The target is an antibiotic biosynthesis monooxygenase from an uncultured delta proteobacterium: MLAVSVLIEVYPEFIEQFMKAALRHANNTCAKEEGCLGFAVHRHENDPNRFFFYETYRSRKDFDDVHKVAPYLAEYNTLTAPWTKSKEILVWDGVSPDQKT

The starting binder is an antibody Fv with a heavy chain (HC) and a light chain (LC): VH: EVQLQESGPSLVKPSQTLSLTCSVTGDSVSRSAWSWIRKFPGNKLEYMGYIQASGEAYYHPSLKSRISITRDTSKNQHYLQLSSVTTEDTATYYCANVTLEYWGEGTLVTVSA VL: DIVLTQSPATLSVTPGDSVSLSCRASQSIFKDLHWYQQKSHESPRLLIKYASTLLSGIPSRFSGSGSGTDFTLSINSVETEDFGMYFCQQDLILPFTFGGGTKLEIK

The two are predicted to dock like this:
Amino acid sequence: MLAVSVLIEVYPEFIEQFMKAALRHANNTCAKEEGCLGFAVHRHENDPNRFFFYETYRSRKDFDDVHKVAPYLAEYNTLTAPWTKSKEILVWDGVSPDQKT
Amino acid sequence: EVQLQESGPSLVKPSQTLSLTCSVTGDSVSRSAWSWIRKFPGNKLEYMGYIQASGEAYYHPSLKSRISITRDTSKNQHYLQLSSVTTEDTATYYCANVTLEYWGEGTLVTVSA
Amino acid sequence: DIVLTQSPATLSVTPGDSVSLSCRASQSIFKDLHWYQQKSHESPRLLIKYASTLLSGIPSRFSGSGSGTDFTLSINSVETEDFGMYFCQQDLILPFTFGGGTKLEIK
Repeated sequence: MLAVSVLIEVYPEFIEQFMKAALRHANNTCAKEEGCLGFAVHRHENDPNRFFFYETYRSRKDFDDVHKVAPYLAEYNTLTAPWTKSKEILVWDGVSPDQKT
Repeated sequence: EVQLQESGPSLVKPSQTLSLTCSVTGDSVSRSAWSWIRKFPGNKLEYMGYIQASGEAYYHPSLKSRISITRDTSKNQHYLQLSSVTTEDTATYYCANVTLEYWGEGTLVTVSA
Repeated sequence: DIVLTQSPATLSVTPGDSVSLSCRASQSIFKDLHWYQQKSHESPRLLIKYASTLLSGIPSRFSGSGSGTDFTLSINSVETEDFGMYFCQQDLILPFTFGGGTKLEIK
């Protein structure tokens, strides 16, 4: 199991547009990708400009070869890039609970 | 381990179609996304496009009218076709996986009269 | 298209020197920047992904830093096997693009 964390800060004037696009992207990913096990969108408890995505994938291939090249990801990236002040992606190998192969 | 190997002609005449084959071992062509990259004289690299596990392809806009990336899952191969070539298409052509972690050895294709 | 500008074009050093290679993006690509090494007569080799994550099997003398538009690949104490071309590549916005490369050569 692979986890992906995305920490995002958006410019204040784009919070609502970003939220709408992020939720649509999360839905597209889980609906269209058999290897997407979850895509949770979180907003920071105090700073409305800050978001946290917690994504889980069956394998690294499901992230690298399916998710990263998806046309709806390309559209999402193009749409949201000008709204985004910063973004950091980290990739994590699952350790617990036990992973299926 | 994943291995890729390009094959095809090393010399192509202008206006012809360049056709290259990438043979894949250690992974299934139908389960992964595969790309073609070329390196021009002078060390300029271009990401030409990729084919997804679904069979759908993306192409660089400047090549869109001339490029085709296809696959044959029974042979575990994917293919590059570039039509109407000119001397400006002379380059070393690489196949790779889509995140460019695994690369073929590359094949030099010269376009000349 | 996102243009990646690498500098310097050529860097001449003696083994044991420490060096930094620059890649600048024409617009923010956040951390979606990857570094490759290509030695003579070899295919490119991925060294660093997402600006700073070193791939397994790559020597720890290599490191990457930066975000947004300015990125750096650092080699601490260059070894003779490190000479060759270095390229940055972005995969945030289609078409995916490469920098023009930096040649690391022996002085």

The site covers a helical stretch of the target from Arg60 to Ala81 and a strand from Lys85 to Val91. At the start, the HC sits against target Lys61, Asp64, Asp65 and Val69, while the LC meets target Lys68, Asn77 and the strand. Binder residues are marked HC or LC, and unmarked residues belong to the target. Numbering runs sequentially along each chain and follows no antibody scheme.

All structures and binding outcomes here are a model's predictions, not measurements. Each design is made from the best one so far, called the parent, and is compared with it.

LC Leu92Met/Ile93Leu changes two neighbours in CDR-L3. Both original residues rest against Asn77, and LC Leu92 also hydrogen-bonds to it through the backbone. The pair is predicted to be harmful. LC Met92 keeps the hydrogen bond but loses the packing, LC Leu93 touches Asn77 and Thr78, and the backbone bond from HC Ala33 to Asp65 disappears. A poorer fit at LC 92 may be responsible, though this design cannot separate the edits.

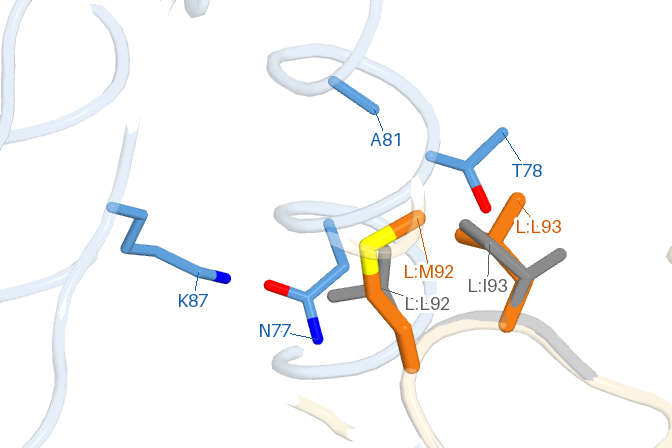
LC Leu92Met/Ile93Leu near target Asn77 and Thr78, with old side chains in gray, new ones in orange and target residues in blue. In every panel, a dashed line is a polar contact in that particular model; the text goes by what most predictions agree on, which may be fewer bonds.

HC Tyr50Pro with LC Leu92Met replaces a tyrosine that lies against Val69 and hydrogen-bonds to its backbone, along with the leucine beside Asn77. By the model, this design is far less likely to bind. It has no reliable placement on the target, so its contacts are unknown. Proline lacks the ring and hydroxyl that reached Val69 and could distort the start of CDR-H2.

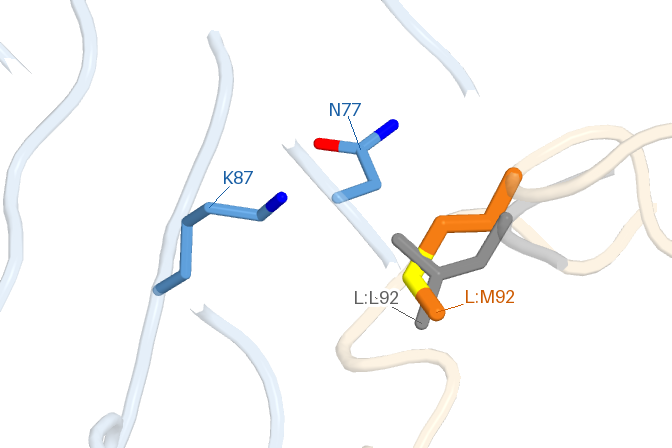
The LC Leu92Met edit, with target Asn77 and Lys87.

LC Phe30Tyr/Asp91Ser alters a ring lying across Ala81, Thr84, Ser86 and Lys87, and an acid that forms a salt bridge with Lys68. The predicted effect is harmful. LC Tyr30 touches only Thr84 and Lys87, and LC Ser91 makes no lasting contact. Lys68 pairs with LC Asp32 instead and loses its hydrogen bond to LC Tyr50, while the bridge from LC Lys31 to Glu88 breaks. Either the reduced ring contact or the missing acid could account for the loss.

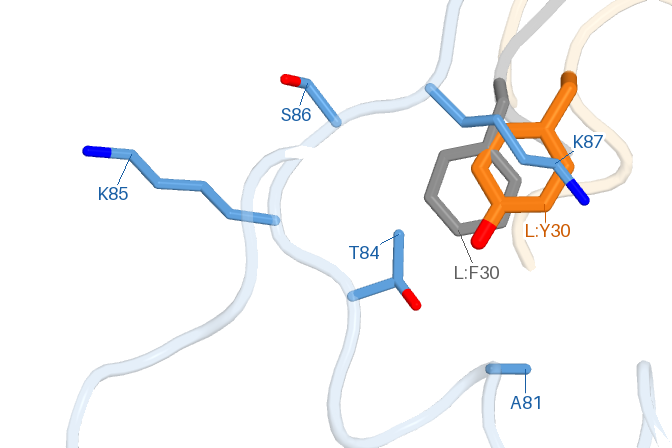
LC Phe30Tyr beside target Ala81, Thr84, Ser86 and Lys87.

LC Phe30Asn, made alone, puts a small polar side chain in place of the ring that spans Ala81 and the start of the strand. The model finds binding less likely. LC Asn30 reaches only Lys87, and LC Lys31 again loses Glu88. The phenylalanine probably both covers this patch and helps position its neighbour for the salt bridge.

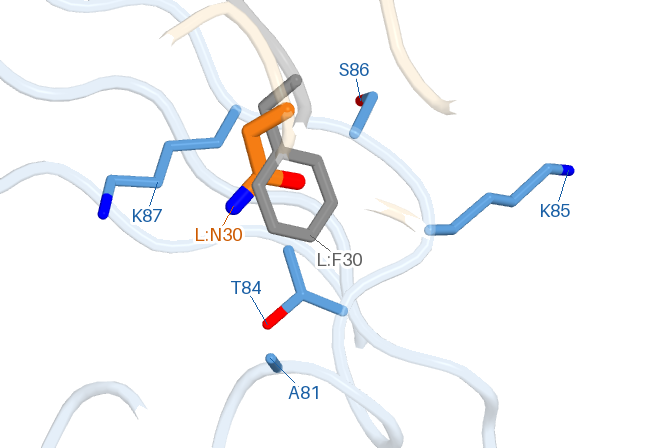
LC Phe30Asn beside target Ala81, Thr84, Ser86 and Lys87.

HC Ala33Arg is combined with LC Ile93Leu. The alanine sits against Asp65 and bonds to it through the backbone, and the isoleucine touches Asn77. This combination is predicted to be very harmful, and no dependable complex emerges. Although arginine complements aspartate in charge, there may be too little room for it where the HC backbone comes so close to the helix.

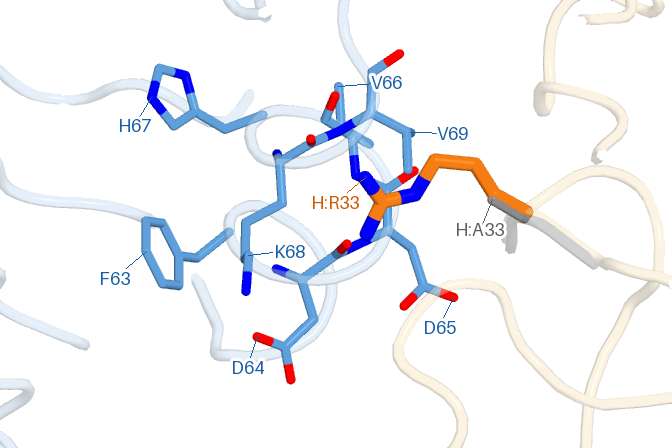
HC Ala33Arg laid onto the parent's pose, with target residues Phe63 to Val69.

HC Ser32Asp with LC Ile93Thr changes a serine hydrogen-bonded to Lys61 and Asp65, plus the isoleucine on Asn77. The design is less likely to bind, by the model. HC Asp32 gains a salt bridge with Lys61 but brings its negative charge close to Asp65, and LC Thr93 only grazes Asn77 and Thr78. Repulsion, thinner packing or both may outweigh the new bridge.

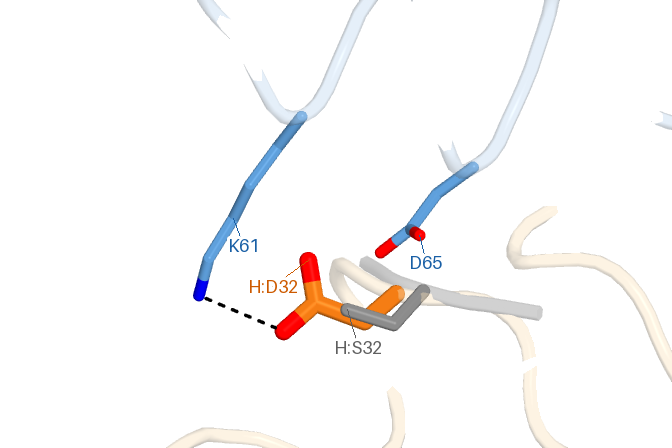
HC Ser32Asp with target Lys61 and Asp65.

LC Asp32Met/Asp91Tyr exchanges the acids paired with Lys87 and Lys68, respectively, for larger neutral residues. The model predicts a very harmful effect. LC Met32 settles against Ile89, and LC Tyr91 finds no stable partner. The new hydrophobic contact seems a poor substitute for charge pairing with the two lysines.

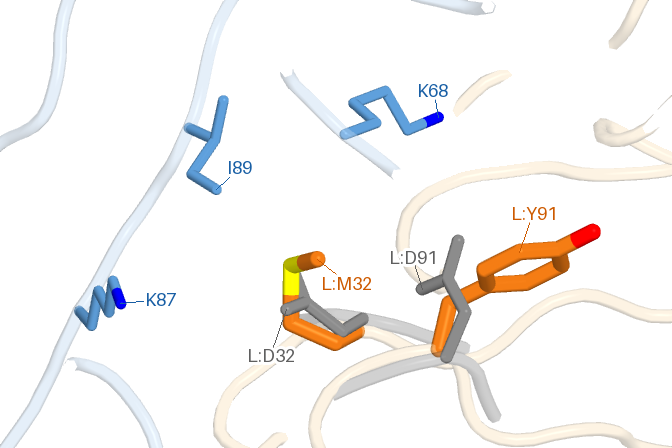
LC Asp32Met/Asp91Tyr with target Lys68, Lys87 and Ile89.

LC Leu92Trp/Ile93Ser makes one of the aliphatic residues on Asn77 bulkier and the other small and polar. Predicted binding becomes much less likely, and the model cannot place the binder with confidence. Crowding by tryptophan and lost packing at the serine are both plausible, but there are no contacts to check them against.

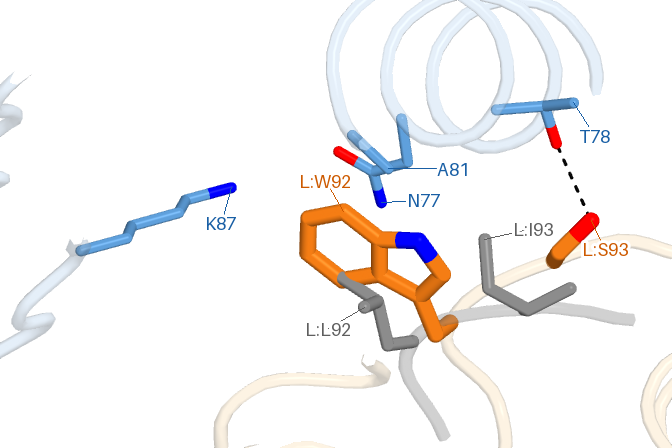
LC Leu92Trp/Ile93Ser with target Asn77, Thr78, Ala81 and Lys87.

HC Val98Leu adds one carbon to a CDR-H3 side chain tucked against Asp65 and Val69. This single edit is predicted to be very harmful. No convincing bound arrangement remains, which suggests that the space against the helix is too tight for leucine's longer reach.

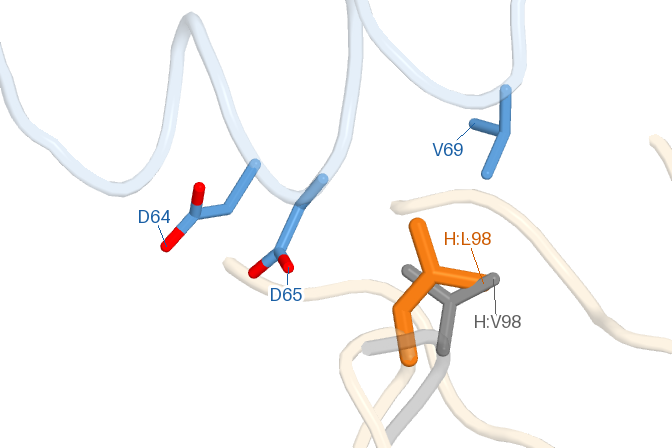
HC Val98Leu with target Asp64, Asp65 and Val69.

LC Ile93Leu, now on its own, moves the branch point of a side chain that touches Asn77. The edit is predicted to be helpful, and this design becomes the parent. LC Leu93 still touches Asn77, while the hydrogen bonds from HC Ala33 to Asp65 and HC Tyr50 to Val69 are lost, as is the contact of LC Leu94 with Ala74. These contacts do not explain the gain. The result does suggest that LC Leu92Met and HC Ala33Arg were the damaging edits when paired with it earlier.

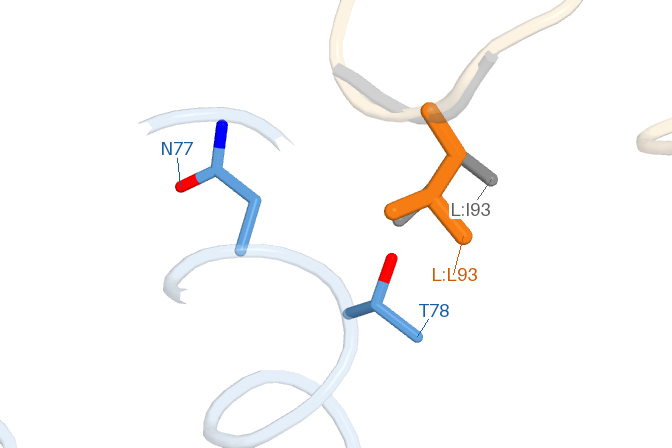
LC Ile93Leu with target Asn77 and Thr78.

HC Tyr50Lys with LC Asp91Met replaces the ring on Val69 and the acid paired with Lys68. By the model, the design is much less likely to bind, and its position on the target is uncertain. Methionine cannot form the salt bridge, and lysine is probably a poor neighbour for the hydrophobic Val69, so both edits may contribute.

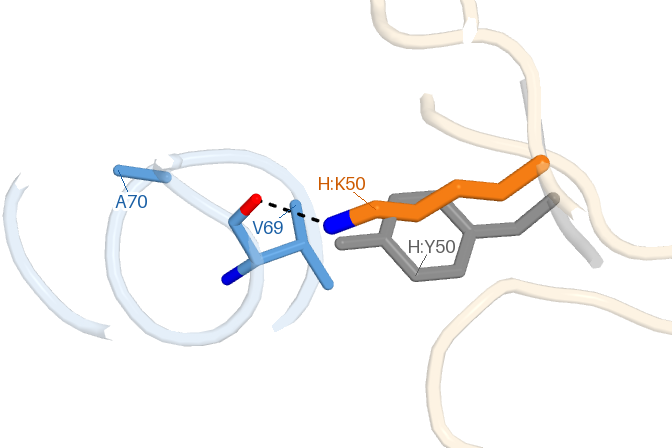
HC Tyr50Lys with target Val69 and Ala70.

HC Ser32Tyr with LC Thr53Gln enlarges the serine bonded to Lys61 and Asp65, and a CDR-L2 threonine that has no consistent target contact. The model finds this design more likely to bind, so both edits carry forward. HC Tyr32 lies along Lys61, Asp65 and Val66, and Asp65 gains hydrogen bonds with HC Asn97 and, backbone to backbone, with HC Ala33. LC Gln53 bonds to the backbone of Ile89 and rests on Leu90. Some packing by HC Ala33 and HC Gln52 is lost. Both longer side chains reach new target surface, and either could supply the gain.

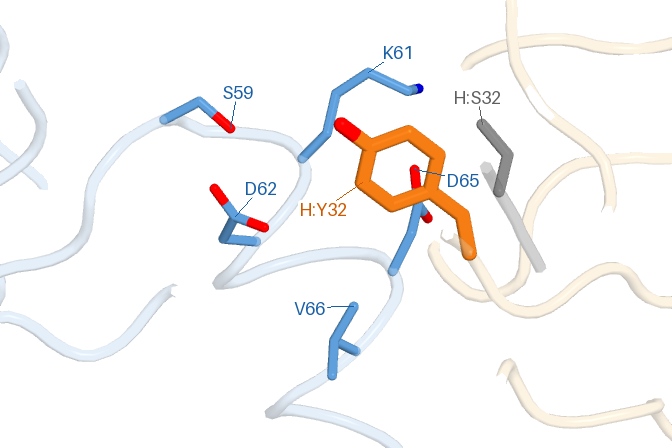
HC Ser32Tyr with target Lys61, Asp62, Asp65 and Val66.

HC Val98Pro with LC Asp32Glu edits the valine against Asp65 and Val69, and the acid paired with Lys87. Together they are predicted to be helpful, and both join the parent. HC Pro98 keeps the valine's contacts, while LC Glu32 bridges to both Lys68 and Lys87 and touches Ile89. Glutamate's extra length probably lets it serve both lysines, and the compact proline may stiffen CDR-H3 without crowding the helix. Their separate shares are unknown.

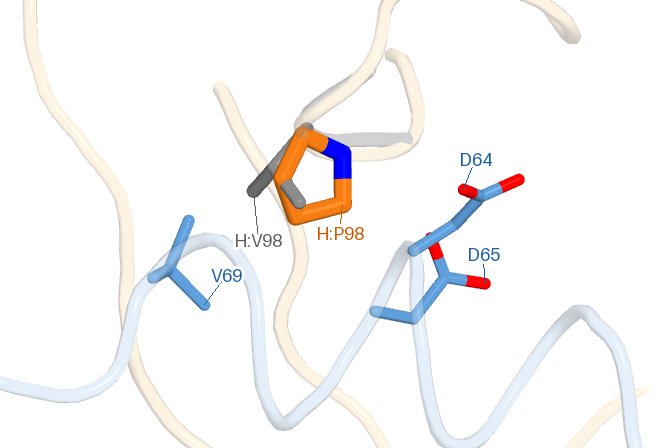
HC Val98Pro with target Asp64, Asp65 and Val69.

HC Tyr32Phe/Pro98Tyr takes the hydroxyl off the ring along Lys61, Asp65 and Val66, and swaps the proline on Asp65 and Val69 for an aromatic residue. The prediction is that this is very harmful. HC Phe32 keeps the same neighbours. HC Tyr98 adds hydrogen bonds and presses against Lys68, which loses its contact with HC Thr99 and its salt bridge with LC Glu32. Bulk at HC 98 is the likelier cause, given the leucine result: extra contacts may count for little when they displace existing ones.

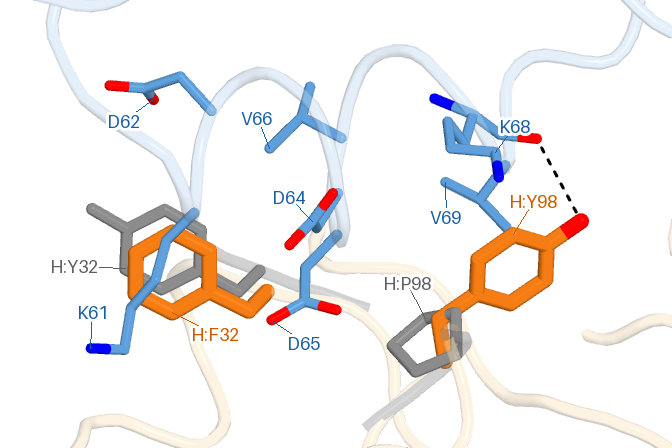
HC Tyr32Phe/Pro98Tyr with target Lys61, Asp65, Val66, Lys68 and Val69.

HC Pro98Met/Thr99Trp changes the same proline and the adjacent threonine, which touches Asp64 and Lys68. Binding is far less likely according to the model, which settles on no trustworthy complex. Both replacements are larger, consistent with CDR-H3 having little spare room against the helix.

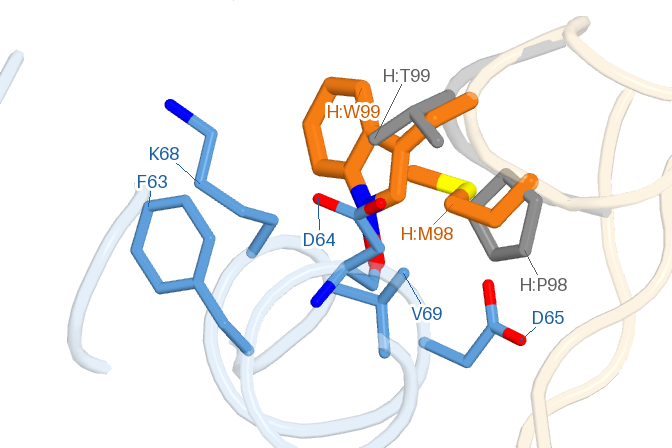
HC Pro98Met/Thr99Trp with target Asp64, Asp65, Lys68 and Val69.

HC Tyr32Ser/Pro98Val restores the starting residues in place of the tyrosine on Lys61, Asp65 and Val66 and the proline on Asp65 and Val69. The reversal is predicted to be harmful. HC Ser32 recovers its hydrogen bonds but does not reach Val66, HC Val98 touches only Val69, and the backbone bond between HC Ala33 and Asp65 is lost. Since the LC edits are still present, at least one of HC Tyr32 and HC Pro98 appears to contribute in its own right.

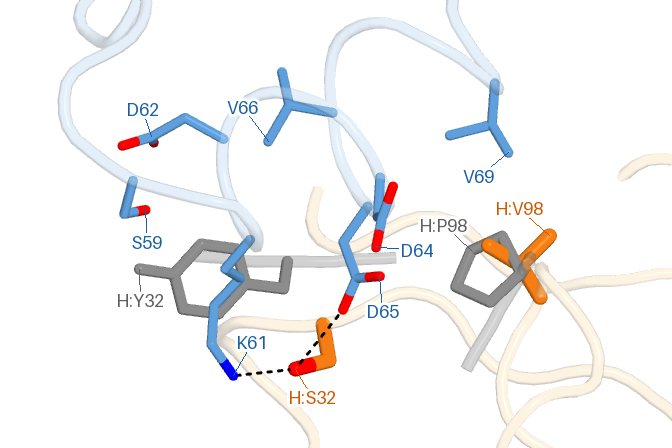
HC Tyr32Ser/Pro98Val with target Lys61, Asp65, Val66 and Val69.

LC Tyr50Arg replaces a tyrosine that hydrogen-bonds to Lys68 and leans on Ile89. The edit is predicted to be harmless but brings no clear gain, so the parent keeps tyrosine. LC Arg50 still leans on Ile89, though its positive charge lies near Lys68, and LC Glu32 loses contact with Lys87 and Ile89. The contacts do not show why this costs so little.

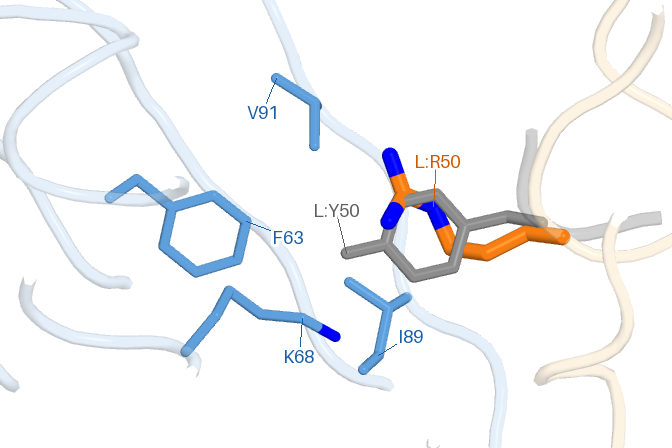
LC Tyr50Arg with target Phe63, Lys68, Ile89 and Val91.

HC Tyr50Ile puts a branched aliphatic side chain where the ring meets Val69. The design is less likely to bind, by the model, and is not kept. HC Ile50 still touches Val69, and HC Gln52 gains a hydrogen bond to that residue's backbone, so the contacts offer no clear explanation. The broader tyrosine may cover Val69 better or support the surrounding loops.

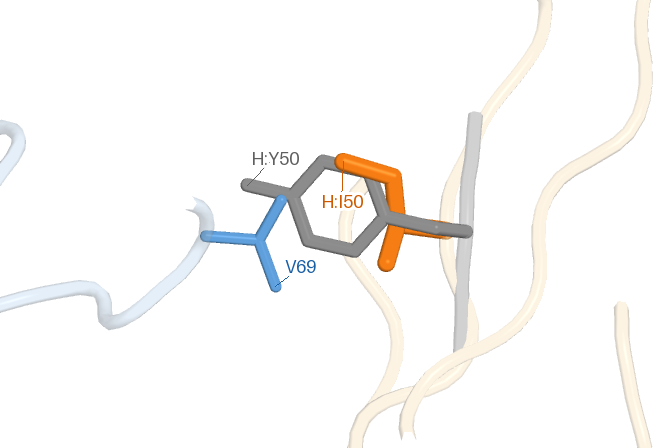
HC Tyr50Ile with target Val69.

The best design overall carries HC Ser32Tyr/Val98Pro and LC Asp32Glu/Thr53Gln/Ile93Leu. The model is confident of its interface and finds it far more likely to bind than the starting Fv.

Its sequence is: VH: EVQLQESGPSLVKPSQTLSLTCSVTGDSVSRYAWSWIRKFPGNKLEYMGYIQASGEAYYHPSLKSRISITRDTSKNQHYLQLSSVTTEDTATYYCANPTLEYWGEGTLVTVSA VL: DIVLTQSPATLSVTPGDSVSLSCRASQSIFKELHWYQQKSHESPRLLIKYASQLLSGIPSRFSGSGSGTDFTLSINSVETEDFGMYFCQQDLLLPFTFGGGTKLEIK

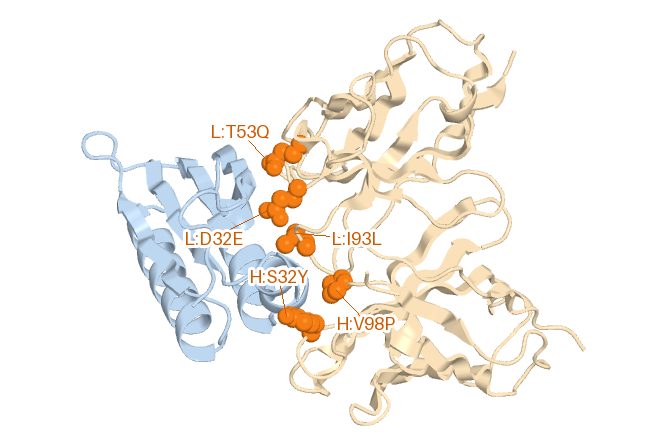
The whole final complex, with the target in pale blue, the binder in pale orange and side chains that differ from the start as orange spheres.

Along the target helix from Lys61 to Val69, the predictions favor a close fit by the HC. This means a compact residue at HC 98, proline in the best design, with small residues retained at HC 33 and HC 99. Tyrosines suit HC 32, along Lys61, Asp65 and Val66, and HC 50, against Val69.

On the LC side, they favor acids facing Lys68 and Lys87, with glutamate at LC 32 and aspartate at LC 91. Phenylalanine at LC 30 covers the patch around Ala81 and Ser86, next to the bridge from LC Lys31 to Glu88, and leucines at LC 92 and LC 93 suit Asn77. Glutamine at LC 53 reaches the strand backbone at Ile89, though its benefit is never isolated, and LC 50 accepts either tyrosine or arginine.

The predictions argue most directly against a longer side chain at HC 98 and against giving up the aromatic ring at LC 30 or HC 50. Paired edits also warn against bulk at HC 33, HC 99 or LC 92, an acid at HC 32 beside Asp65, and neutral replacements for the LC acids that meet the target's lysines.